The target is a Lar family restriction alleviation protein from Enterobacteriaceae.

Target sequence: MSELAKCPDCGQSPSIKVRSRGMNWGSAEIRCSNGCPNWRVGFSFPPGGESAARKDLEKKWKMLVEEAAQ

Starting nanobody, numbered sequentially along the chain: EVQLVESGGGVVQPGRSLRLSCAASGFTIRDYIHHWVRQAPGKGLEWIGNIGTDGSADYNPSLKSLVTISRDDSTNTLYLQMNSLRAEDTAIYYCARSGYYYGSLGDESDYWGKGTLVTVSS

Computed backbone of the complex, before any changes:
Amino acid sequence: MSELAKCPDCGQSPSIKVRSRGMNWGSAEIRCSNGCPNWRVGFSFPPGGESAARKDLEKKWKMLVEEAAQ
Amino acid sequence: EVQLVESGGGVVQPGRSLRLSCAASGFTIRDYIHHWVRQAPGKGLEWIGNIGTDGSADYNPSLKSLVTISRDDSTNTLYLQMNSLRAEDTAIYYCARSGYYYGSLGDESDYWGKGTLVTVSS
């Protein structure tokens, strides 16, 4: 269990959406829950890739926020 | 123009190893997440694994001990190493690129290669 970093602009926790679509590409996104621009990471995944997508998504969000701290 | 071209398929004997390649053009391979997916005759698509922008790979747990995904950024090429091949590994193998955005950057379009056939037969 891990907590996601908060949005650097507004301090709110991000929202996560992951949607599997059976035999079609799914989608995964983390973004600022207040909609602050540019605080978003997302990608698609082929059928069966959703669990890896979640892990990758959280890693990329952490990287995005950490880069802003510098 | 974005293209993915798989190669290295063919007929192999059970127990042998095979390495597939996926040559990418029209984009820089390290900037995107890529996947290998296969489809056996009469079956649906099966996700094999992916490789992220940082070079780390994740695998379908049922295949993890048999496969390795790697990337050579200097040749813009992905690889799938398969070991201890069995008849049930007979399939068309596809590489695929996720759409991806990161902050203000990215291209949200998905791409598939055309596939390369692997037949495991004695």

Every structure and binding outcome here is a computed prediction, and nothing is measured.

Q: With the starting nanobody as the template, meaning the best design so far, what does H35L in CDR1 do?

A: It is predicted to be damaging. H35 rests against target F45 and P46, whereas the leucine variant cannot be placed reliably. A flat ring may suit this patch better than a branched chain.

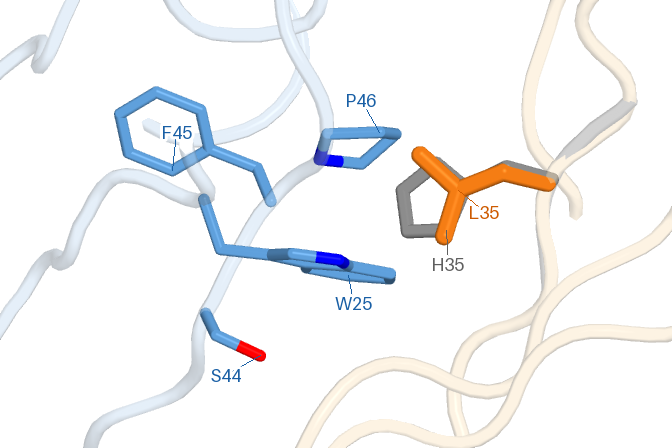
H35L laid onto the template's pose near target W25, S44, F45 and P46, with the old side chain gray, the new one orange and target residues blue. The close-ups each come from a single predicted structure, whose polar contacts are dashed; the text goes by what most predictions agree on, which may be fewer bonds.

Q: How does H35I+G99T fare?

A: The pair is predicted to be damaging. It removes the same ring and alters CDR3's G99, whose backbone hydrogen-bonds to target S44. Threonine may restrict that backbone, but no dependable complex emerges, and either mutation could be responsible.

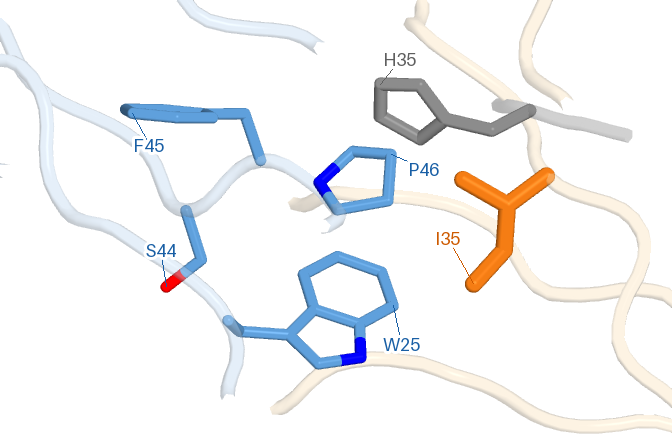
H35I beside target W25, S44, F45 and P46.

Q: What follows from R97V in CDR3?

A: The prediction is a damaging change. R97 only grazes target W25, and the variant's placement is uncertain, so the contacts do not explain the loss.

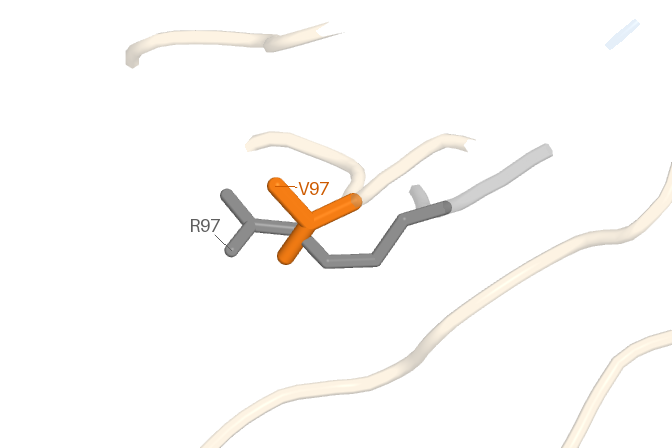
R97V, with no target residue near enough to draw.

Q: What is the effect of H35W+Y101F+G103W?

A: It is predicted to be tolerated, ranking about level with the template, which is retained. W35 keeps target F45 and P46 and reaches G49, A52 and A53, while W103 in CDR3 adds target P37. F101 lacks the hydroxyl that bonded to target E29, and hydrogen bonds to target K60 and the S44 backbone also go. Gains and losses may cancel.

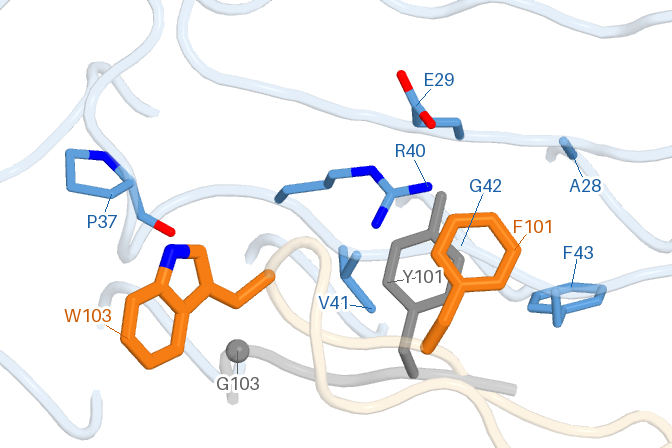
Y101F and G103W with target E29, P37, R40, G42 and F43.

Q: What about D110M in CDR3?

A: This mutation is predicted to be damaging. D110 lies against target W25 and hydrogen-bonds to S44. Methionine is a poor hydrogen-bond partner, which may matter, though there is no trustworthy pose to check.

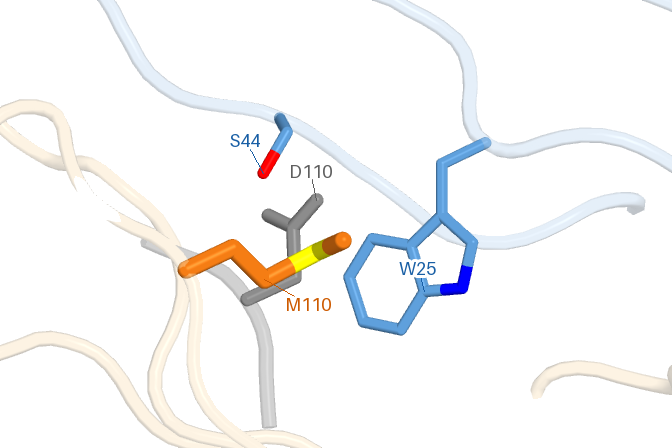
D110M next to target W25 and S44.

Q: How does S56F+R97E+S104P compare with the template?

A: It comes out as damaging in the prediction. Phenylalanine removes the CDR2 hydroxyl that bonds to target K59, glutamate reverses the charge at 97, and proline constrains CDR3 near target N38. Without a reliable complex, the cause stays open.

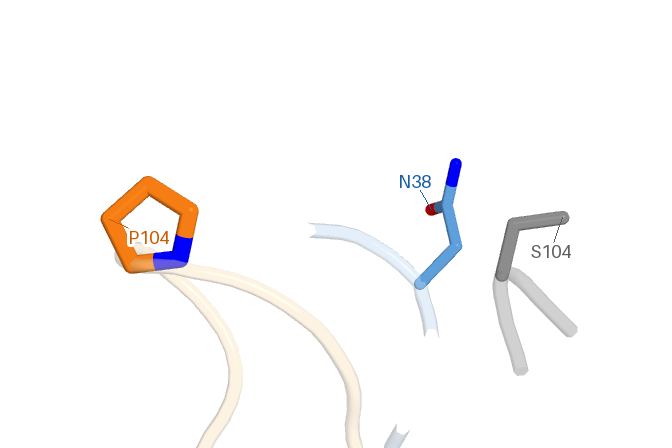
S104P laid onto the template's pose near target N38.

Q: What happens with I33L in CDR1?

A: A damaging effect is predicted. I33 leans on target F43, and the variant has no convincing pose. Leucine is similarly hydrophobic, so shape probably matters here.

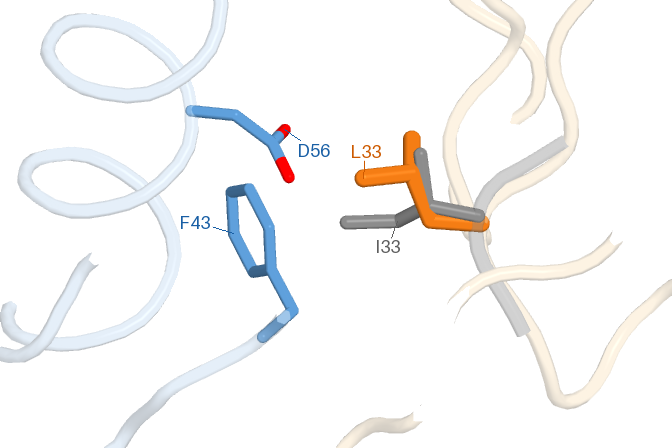
I33L beside target F43 and D56.

Q: And I33E+S98R+Y100R?

A: This variant is also predicted to be damaging. In the template, I33 and Y100 both cover target F43, Y100 touches target K60, and S98 bonds to the target's S44 backbone. Charges around a phenyl ring, and an arginine near a lysine, are plausible liabilities, but the pose is too uncertain to tell.

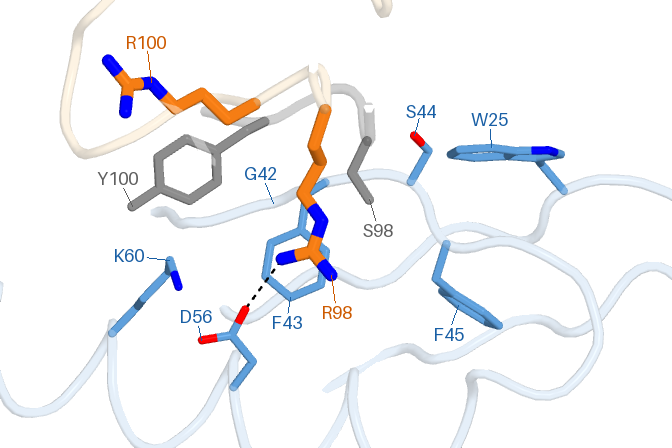
S98R and Y100R with target F43, S44, D56 and K60.

Q: What does G52D in CDR2 do?

A: It is predicted to be strongly advantageous and becomes the template. Glycine makes no steady contact, whereas D52 forms salt bridges with K59 and K60 on the target's helix. These apparently outweigh the nearby like charge of target D56 and some lost packing on K60 and M63.

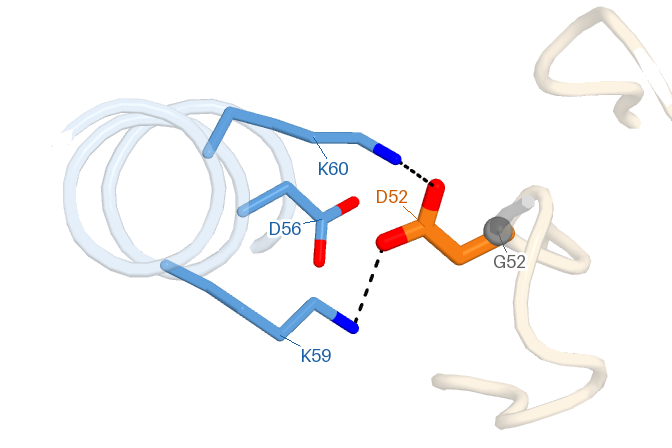
G52D facing target D56, K59 and K60.

Q: With D52 in place, how does S98R+Y101H fare?

A: The predicted effect is severely damaging. R98 trades the bond to target S44 for a salt bridge with D56. H101 keeps its backbone bond to target G42 but loses E29, R40 and V41, and binder D52 loses its bridge to target K60. The new ion pair seems poor compensation.

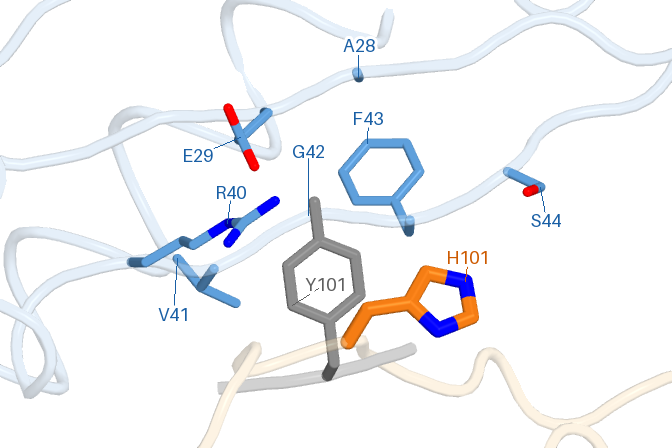
Y101H with target E29, R40, V41, G42 and F43.

Q: What comes of D58Y+Y100N?

A: Together they are predicted to be damaging. Y58 in CDR2 packs along the target helix and removes a like charge near target D56, but gives up the salt bridge to K55. The smaller N100 still touches target F43 but no longer K60. Either loss could account for the result.

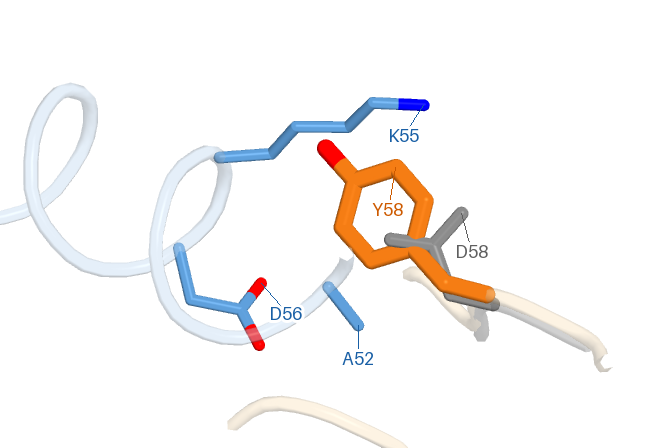
D58Y beside target A52, K55 and D56.

Q: How does Y100M+D110H rank?

A: It is predicted to be advantageous, and both mutations are carried forward. M100 preserves the packing against target F43 and K60, and binder I33 now reaches K60 too. H110 stays against target W25, where a ring may fit well, though it lacks the S44 hydrogen bond in this model. The contacts do not clearly explain the gain.

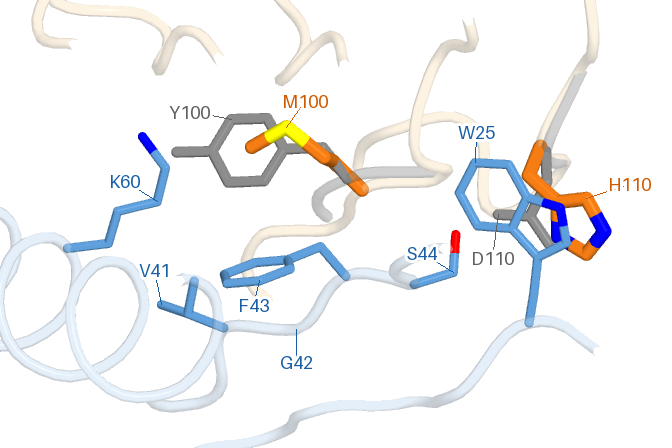
Y100M and D110H with target W25, F43, S44 and K60.

Q: What is the result of S98T+Y101F+H110D?

A: The combination is predicted to be damaging. D110 restores a hydrogen bond to target S44, but T98 merely touches that residue instead of bonding to its backbone. F101 keeps tyrosine's packing without the bond to target E29. The lost polar contacts may cost more than the restored one returns.

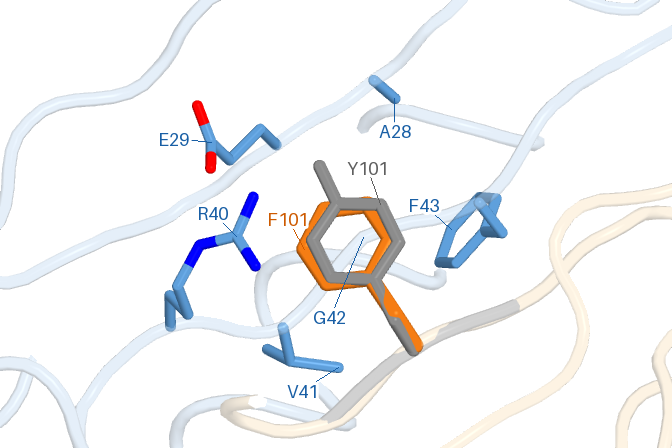
Y101F among target E29, R40, V41 and G42.

Q: What about D52E+S98N+G103A?

A: Prediction marks it as heavily damaging. E52 keeps the negative charge near target D56 yet bridges to neither K59 nor K60, suggesting that side-chain length matters. N98 loses the bond to target S44, while A103 keeps a backbone bond to target R40 and adds N38. No mutation is tested alone, so the blame cannot be divided.

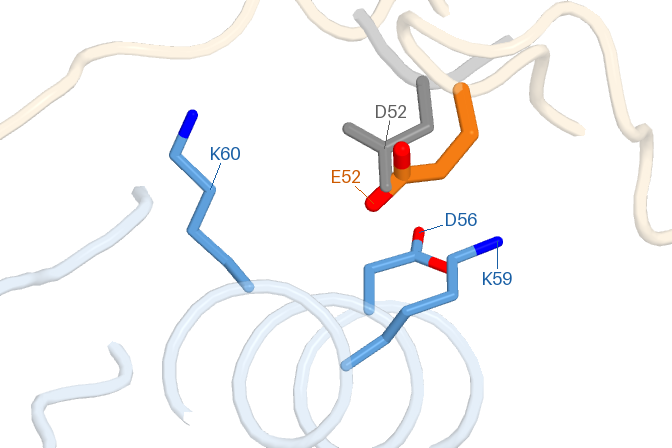
D52E near target D56, K59 and K60.

Q: How does I33F+M100Y+Y102I fare?

A: This set is predicted to be advantageous and becomes the template. F33 adds target D56 to its contacts with F43 and K60, and the restored Y100 adds target V41. I102 gives up a hydrogen bond to target K60 and settles against V41 and L64. Fuller packing between the target's strand and helix is a likely reason, though the credit belongs to the set.

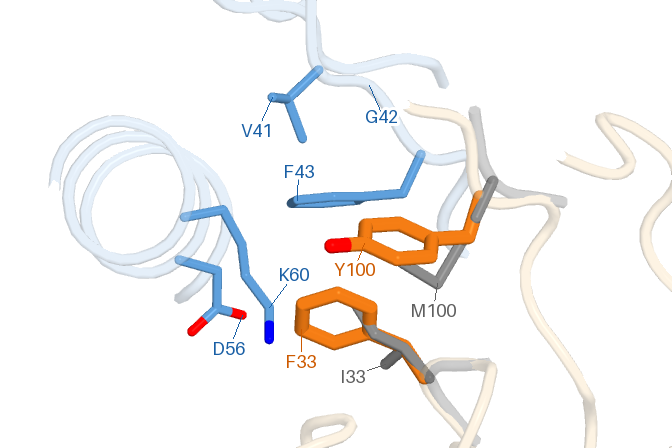
M100Y and I33F with target V41, F43, D56 and K60.

Q: What does R97I+Y100E+G103M do?

A: It is predicted to be very damaging. E100 gains a salt bridge to target K60 but leaves V41 and F43, and neighbouring binder G99 loses its bonds to target S44. I97 only brushes target W25, as arginine does, and M103 keeps the bonds to target R40 while adding N38. Uncovering the hydrophobic strand residues seems the likeliest cost.

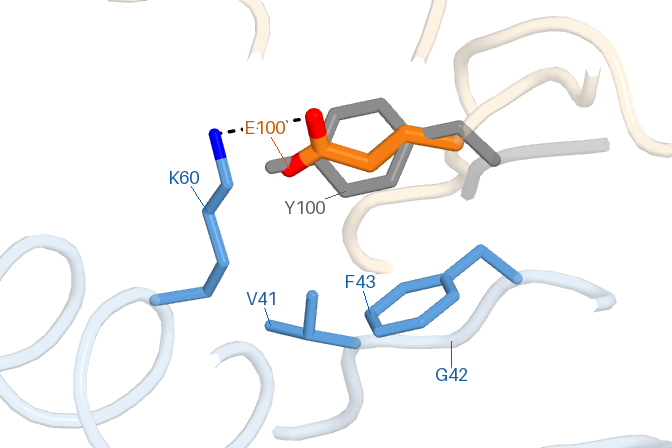
Y100E beside target V41, G42, F43 and K60.

Q: What follows from T53S+S98N+H110A?

A: A strongly damaging outcome is predicted. S53 in CDR2 still bonds to target K60, and N98 here keeps the bond to the target's S44 backbone. A110 touches target W25 but loses the packing and hydrogen bond that H110 makes with target S44 in this template. Binder H35 and Y100 also lose target F45 and V41, respectively, so the fit may loosen more widely.

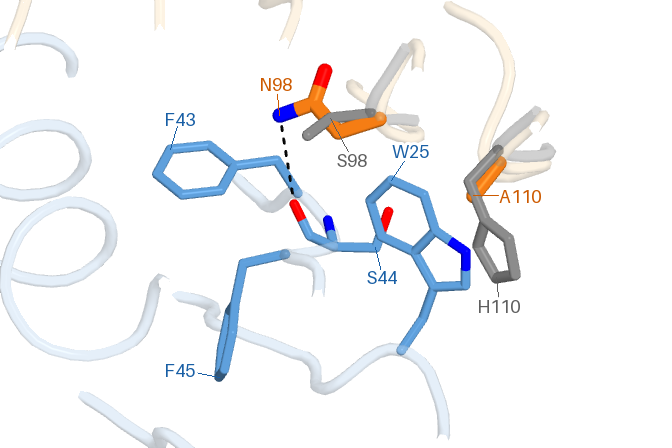
S98N and H110A with target W25, F43, S44 and F45.

The best design overall is the start with I33F+G52D+Y102I+D110H. It is predicted to bind far better than the start, and its interface is modelled with confidence.

Final sequence: EVQLVESGGGVVQPGRSLRLSCAASGFTIRDYFHHWVRQAPGKGLEWIGNIDTDGSADYNPSLKSLVTISRDDSTNTLYLQMNSLRAEDTAIYYCARSGYYIGSLGDESHYWGKGTLVTVSS

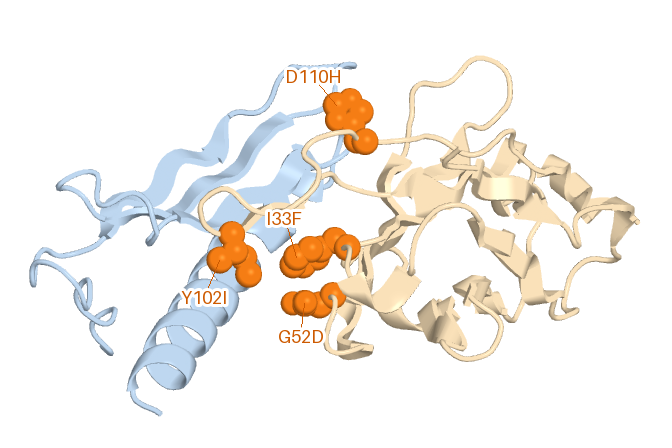
The whole final complex, with the target pale blue, the binder pale orange and side chains that differ from the start as orange spheres.

The predictions favor a binder whose CDR3 backbone pairs with the target strand, through G99, Y101 and G103 to target S44, G42 and R40. Around this, they favor bulky uncharged side chains over target V41, F43 and L64: phenylalanine at 33, tyrosine or methionine at 100, and isoleucine at 102. Tyrosine at 101 adds a hydroxyl for target E29. Serine is the safest choice at 98, since every variant replacing it ranks lower, though always alongside other mutations.

Against the target helix, the predictions favor short acidic side chains in CDR2, above all D52 for target K59 and K60, supported by D54 for K59 and D58 for K55. The target's loop residues W25, P46 and P47 are covered by rings at binder positions 35 and 110 and by framework V37, L45 and W112.

The predictions disfavor aliphatic replacements at 35, leucine at 33, methionine at 110 and valine in place of R97. On the weaker evidence of combined mutations, they also argue against charges over target F43, a longer acid at 52, and giving up hydrogen bonds to target S44 with nothing in return.